Designing a small helical binder for TusC

The starting design was a 92-residue minibinder that laid three helices against the sulfur relay protein TusC from Methylomonas koyamae. All structures and outcomes here were computed rather than measured, with the effect of each replacement inferred from a predicted complex.

Target sequence: MKSFLFVMRRPPHSGVGLAESLDALLTAAAFDQRVAVLWLDDGVLQLLAQQQPESLALKDTSAIFTALELYEVTELYLERESLQERGLVPEDLILPVRLVGRREINALIGGFAVAVPD

Starting binder sequence: MDEEEIMERVKELWDKIMETLSEIRDILKKIEESSEEERPELEAEYYALLQQAAGYMREFKELLRKSPKIRERMLKKMIKYIEEYMEKEEEN

The binder's Trp14, Phe60, Leu64, Met74 and Met78 gathered around target Phe31. Its first helix paired Arg25 with target Asp23, its second ran past target Ala63 to Tyr71, and its third reached target Phe4 and Val116. Each mutant was compared with the reference, the best design up to that point. All replacements were in the binder.

Under p.Arg25Gly, p.Leu50Met and p.Ala54Val, predicted binding was worse, and the mutant could not be placed reliably on the target. Arg25 had formed a salt bridge with target Asp23, while Leu50 and Ala54 had hydrogen-bonded through their backbones to target Tyr71. Glycine cannot supply that salt bridge and tends to destabilize helices, but its share of the loss was not isolated.

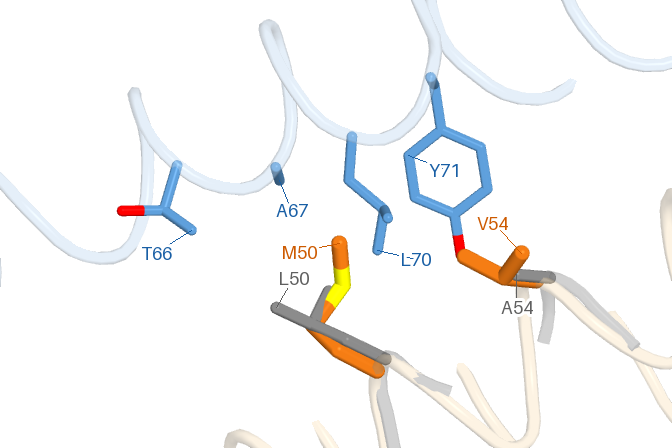
The p.Leu50Met and p.Ala54Val replacements, laid onto the earlier design's pose near target Thr66, Ala67, Leu70 and Tyr71, with old side chains gray, new ones orange and target residues blue. These views use one predicted model apiece and draw its polar contacts as dashes; only those that persist from model to model count as bonds in the text.

The pair p.Tyr81His and p.Glu89Asp was predicted to be affinity-neutral. In the third helix, His81 traded tyrosine's packing against target Asp23 and Ala24 for a hydrogen bond to Asp23, perhaps an even exchange. Asp89 kept the glutamate's contacts with target Val16 and Asp118. The reference stood.

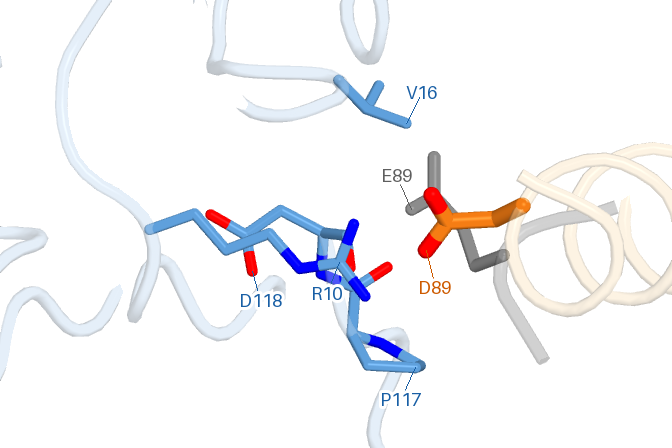
The p.Glu89Asp replacement near target Arg10, Val16, Pro117 and Asp118.

In silico, the affinity of the mutant carrying p.Leu21His, p.Ile31Val and p.Arg71Glu improved, and it became the reference. Leu21, in the first helix, had rested against target Asp23 and Leu26. His21 kept the Leu26 contact and hydrogen-bonded to target Thr27 and Tyr71, suggesting that a polar ring suited this partly polar patch. Val31 picked up target Ala57, whereas Glu71 gave up arginine's hydrogen bond to the backbone of target Phe31.

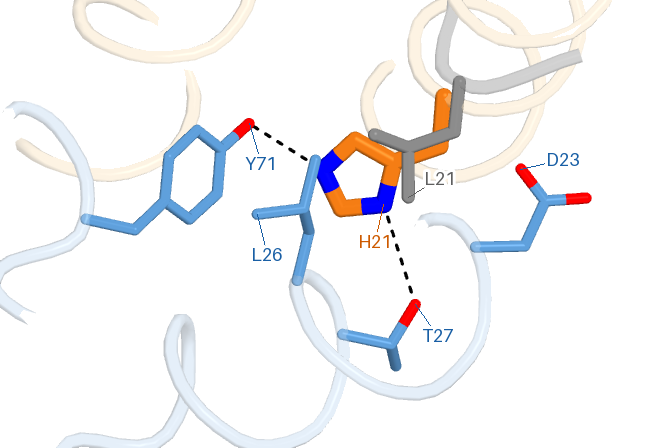
The p.Leu21His replacement near target Asp23, Leu26, Thr27 and Tyr71.

Next came p.Met18Asn, p.His21Trp and p.Lys61Phe. Predicted affinity worsened greatly, and no dependable binding arrangement emerged. The mutant gave up the methionine against target Thr27, the histidine bonded to that threonine, and the lysine paired with target Asp32. Tryptophan may also have been too bulky for the site.

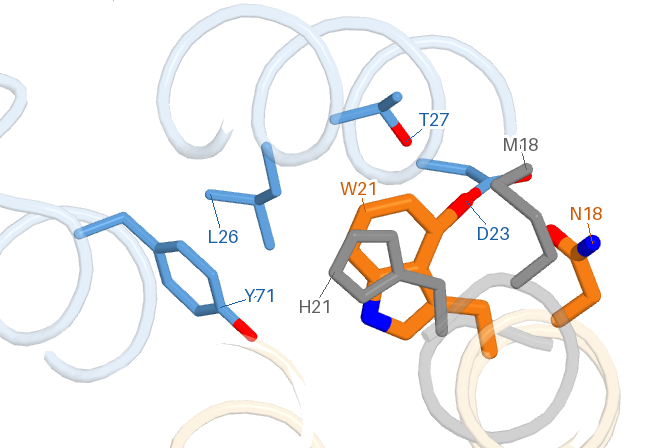
The p.His21Trp and p.Met18Asn replacements with target Asp23, Leu26, Thr27 and Tyr71.

Under p.Val31Met and p.Leu64Phe, modelled binding was essentially unaffected, and neither was kept. Met31 left target Ala57 and only grazed target Ala63. Phe64 met target Phe31 as leucine had, so either hydrophobic side chain seemed adequate there.

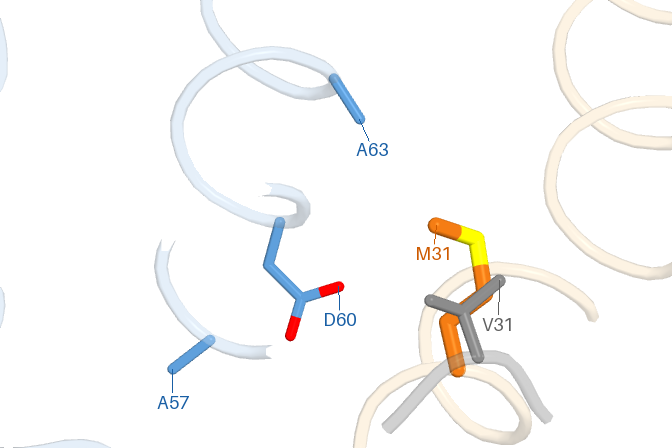
The p.Val31Met replacement near target Ala57, Asp60 and Ala63.

The combination of p.Ala54Lys and p.Tyr85Leu was predicted to be strongly affinity-enhancing and became the reference. Ala54, in the second helix, had by then only brushed target Leu70. Lys54 lay along target Leu70 and Tyr71 and hydrogen-bonded to both, a role suited to a long aliphatic chain with a polar tip. Leu85 exchanged tyrosine's contacts with target Ser21 and Val116 for Glu20 and Asp23, keeping Ala24. The binder also shifted, and its His21 now bonded to target Asp23 instead of Tyr71, so the gain may have reflected a better overall fit.

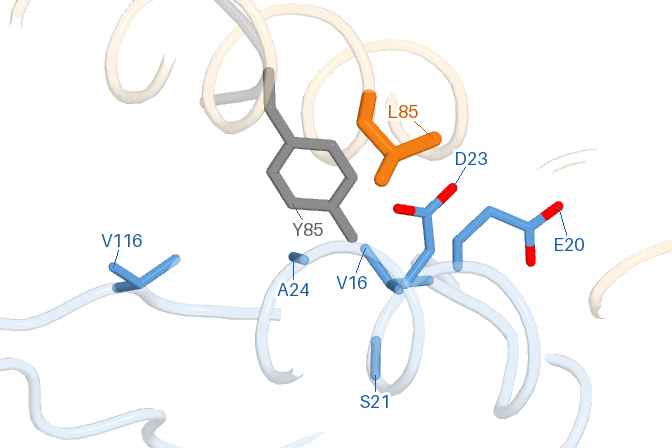
The p.Tyr85Leu replacement among target Val16, Glu20, Ser21, Asp23, Ala24 and Val116.

With p.Tyr47Arg and p.Leu85Val, computed affinity declined relative to the reference. Arg47 still touched target Thr66, as tyrosine had. Val85 retained target Glu20 but lost Asp23 and Ala24, probably because it lacked leucine's reach.

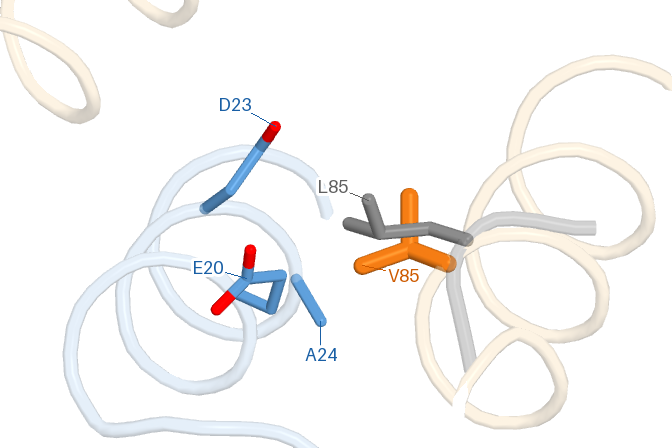
The p.Leu85Val replacement beside target Glu20, Asp23 and Ala24.

The next mutant combined p.Arg39Tyr, p.Met57Ala and p.Glu71Tyr. Predicted affinity improved, and all three were carried forward. The binder's new Tyr71 hydrogen-bonded to target Gln33, where glutamate had only skimmed target Phe31, and Tyr39 brought light contact around target Lys59. Ala57 kept target Ala30 but lost methionine's contacts with Leu26 and Tyr71. A smaller side chain may have let the second helix settle more comfortably, although the new tyrosines could equally explain the gain.

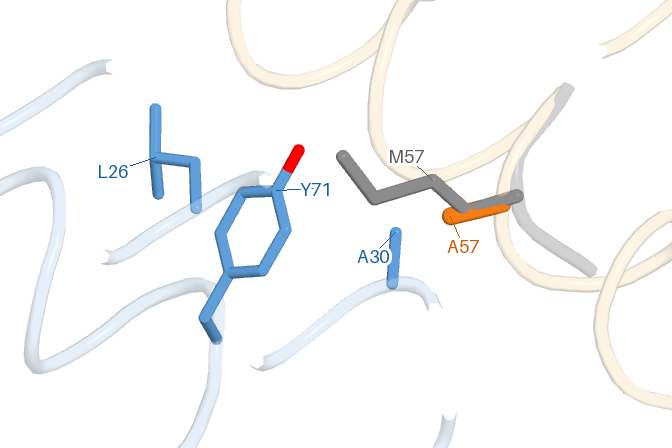
The p.Met57Ala replacement facing target Leu26, Ala30 and Tyr71.

Under p.Glu43Asp, p.Lys54Arg and p.Lys61Glu, predicted binding was about the same, and the reference stayed. Arg54 preserved lysine's contacts and added a salt bridge to target Glu72. Glu61 lost a hydrogen bond to the backbone of target Ala29 and put negative charge beside target Asp32, so the two effects may have cancelled. Asp43, like glutamate, scarcely reached target Ser62.

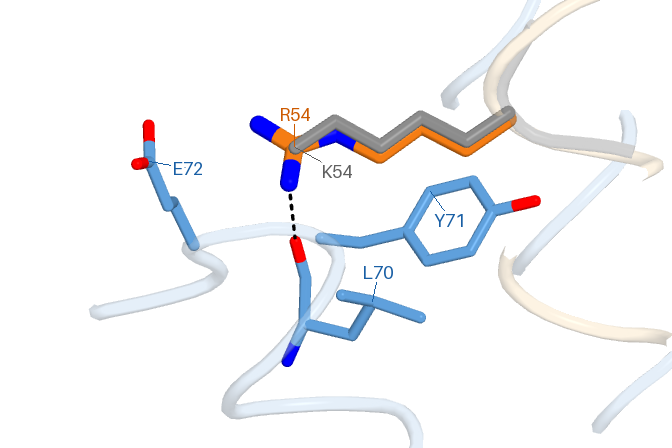
The p.Lys54Arg replacement near target Leu70, Tyr71 and Glu72.

Together, p.Arg25Gln, p.Glu36His and p.Ala57Val were predicted to be strongly affinity-reducing. Gln25 bonded to the backbone of target Ala19 but lost the salt bridge to target Asp23, and the binder's His21 lost hold of that aspartate too. Val57 added contact with target Tyr71, while position 36 made no lasting contact before or after. As with glycine earlier, removing Arg25 accompanied a decline, which pointed to the charge pair without proving its role.

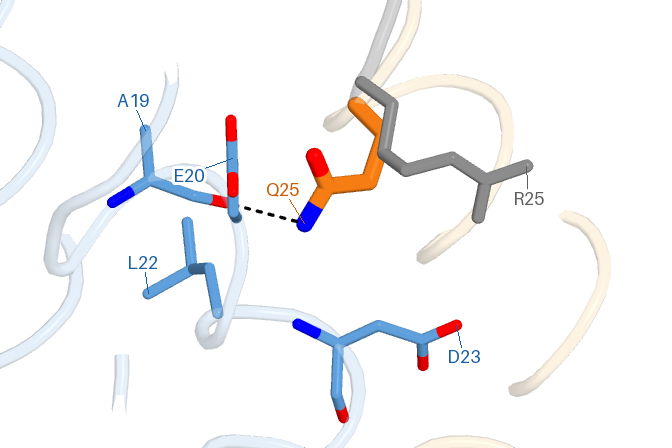
The p.Arg25Gln replacement near target Ala19, Glu20, Leu22 and Asp23.

In silico, the affinity of the p.Glu36Ala and p.Tyr46Phe mutant was on par with the reference, which was retained. Phe46 lost the hydrogen bond to the backbone of target Ala63, but stayed against Ala63 and Thr66 and added Leu22. The hydroxyl therefore seemed dispensable. Loop position 36 again had no stable partner.

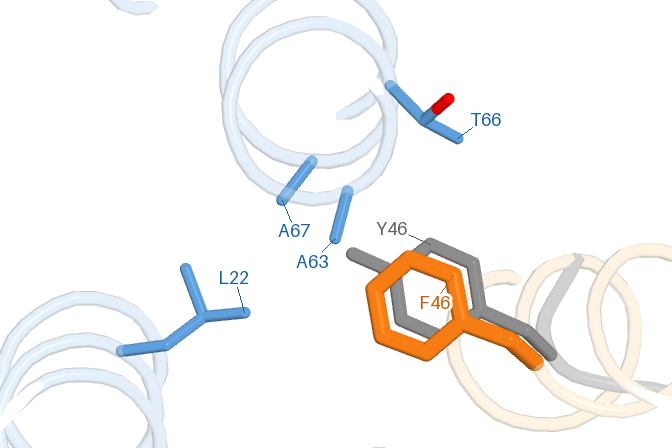
The p.Tyr46Phe replacement among target Leu22, Ala63, Thr66 and Ala67.

Then p.His21Val and p.Ala53Glu were introduced. Predicted affinity worsened. Glu53 hydrogen-bonded to target Tyr71, which alanine had hardly reached. Val21, however, could not reproduce histidine's hydrogen bonds to target Asp23 and Thr27, and it also lost contact with target Leu26. These losses probably outweighed the new bond.

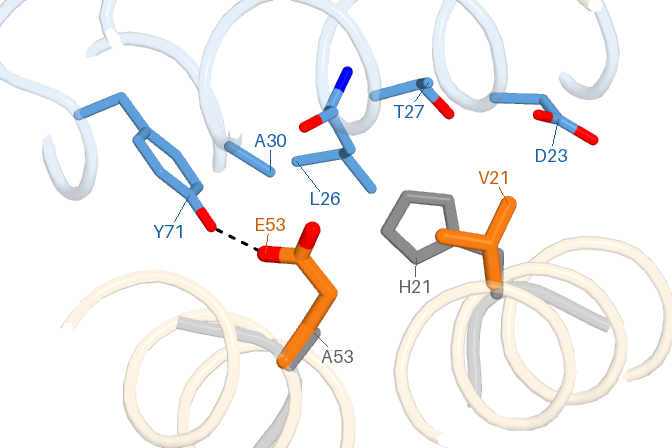
The p.His21Val and p.Ala53Glu replacements near target Asp23, Leu26, Thr27, Ala30 and Tyr71.

Under p.Phe60Leu and p.Lys88Met, predicted binding was better, and this mutant became the reference. Leu60 touched target Phe31 as phenylalanine had. In the terminal loop, where lysine had found no regular partner, Met88 lay against target Val116 and Pro117, nonpolar residues suited to its flexible hydrophobic chain. The binder's third helix also gained contacts with target Met1 and Gln33.

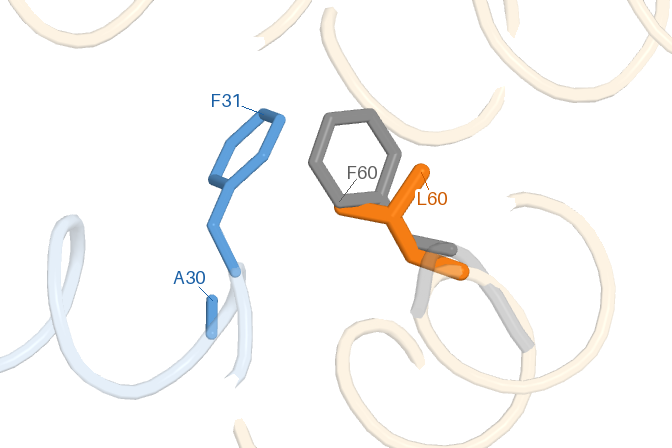
The p.Phe60Leu replacement beside target Ala30 and Phe31.

The set p.His21Asn, p.Leu60Trp and p.Ile82Leu was predicted to reduce affinity sharply. Asn21 kept the hydrogen bonds to target Asp23 and Thr27 but lost the ring's packing against Leu26 and Thr27, so those bonds alone may not have sufficed. Trp60 still met target Phe31, possibly crowding it. Leu82 exchanged target Ala28 and Val116 for Phe4 and Thr27. The contacts did not single out a cause.

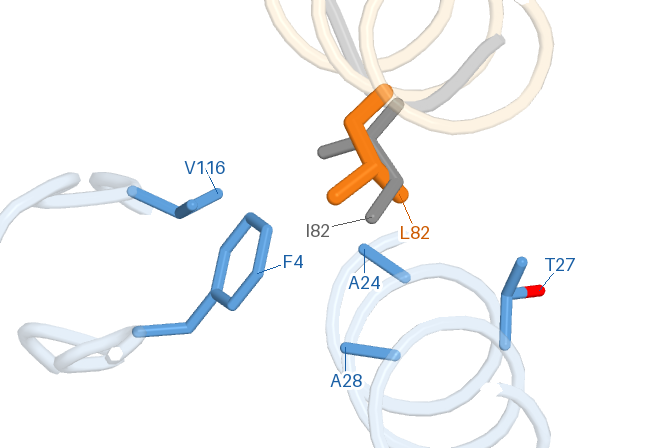
The p.Ile82Leu replacement among target Phe4, Ala24, Thr27, Ala28 and Val116.

With p.Lys61Gln and p.Glu89Met, computed affinity was level with the reference, and neither was adopted. Gln61 kept lysine's contacts and added a hydrogen bond to the backbone of target Ala30, while Met89 reached target Glu20, Ser21 and Asp118. Losses elsewhere, including a salt bridge between binder Arg65 and target Asp32, may have offset these additions.

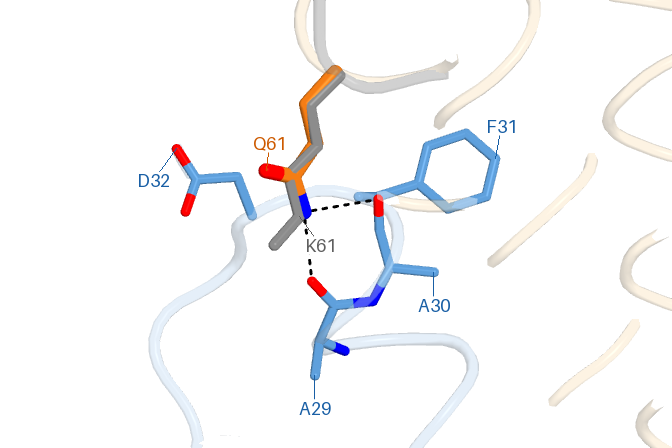
The p.Lys61Gln replacement near target Ala29, Ala30, Phe31 and Asp32.

Another mutant paired p.Leu50Phe with p.Leu85Asp. Predicted affinity worsened greatly. Phe50 stayed against target Leu26, Ala67 and Leu70, but lost target Thr66 and the backbone hydrogen bond to target Tyr71. Asp85 gave up leucine's packing and placed a carboxylate beside target Asp23. Poorer fit and charge repulsion probably both contributed.

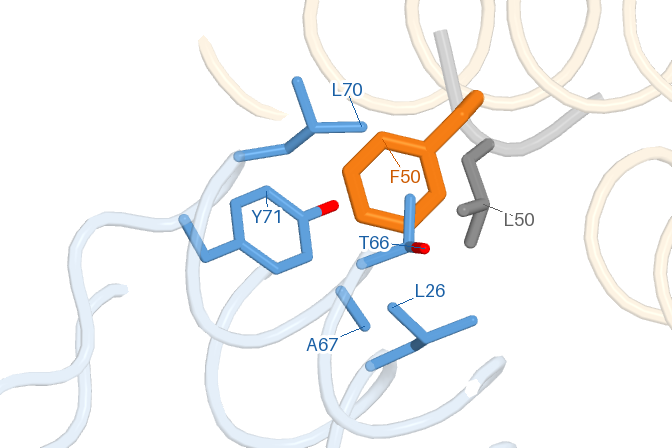
The p.Leu50Phe replacement among target Leu26, Thr66, Ala67, Leu70 and Tyr71.

The best design overall was the reference established by p.Phe60Leu and p.Lys88Met. It also carried p.Leu21His, p.Ile31Val, p.Arg39Tyr, p.Ala54Lys, p.Met57Ala, p.Arg71Tyr and p.Tyr85Leu. Its interface was modelled with confidence, and its predicted binding was far better than that of the starting design.

Final binder sequence: MDEEEIMERVKELWDKIMETHSEIRDILKKVEESSEEEYPELEAEYYALLQQAKGYARELKELLRKSPKIYERMLKKMIKYIEELMEMEEEN

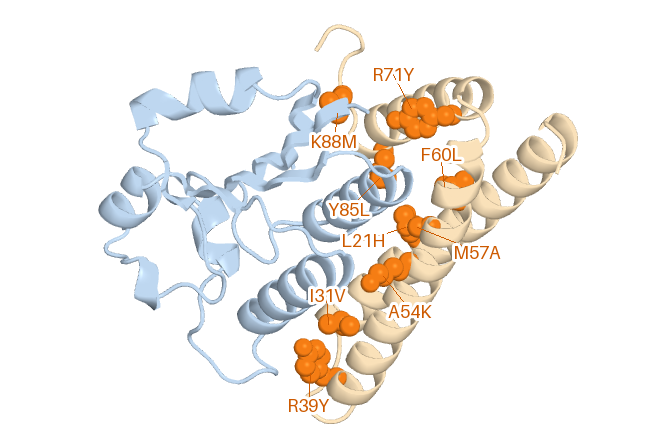
The whole final complex, with the target pale blue, the binder pale orange and side chains that differ from the start as orange spheres.

Because replacements always came in groups, the preferences at single positions remained inferences. Around target Asp23 and Thr27, the predictions favored a binder with Arg25 for a salt bridge, His21 for both hydrogen bonding and packing, and Leu85 for nonpolar reach. Near target Leu70 and Tyr71, they favored Leu50 and a long basic side chain at 54, with a small Ala57 facing target Ala30. They also favored a hydrophobic cluster around target Phe31, including Leu60, with the binder's Tyr71 bonding to target Gln33 and Met88 covering target Val116 and Pro117. Positions 46 and 64 tolerated phenylalanine. The changes to avoid, by these predictions, were removing Arg25 or His21, shortening Leu85 or making it acidic, and placing phenylalanine at 50 or tryptophan at 60.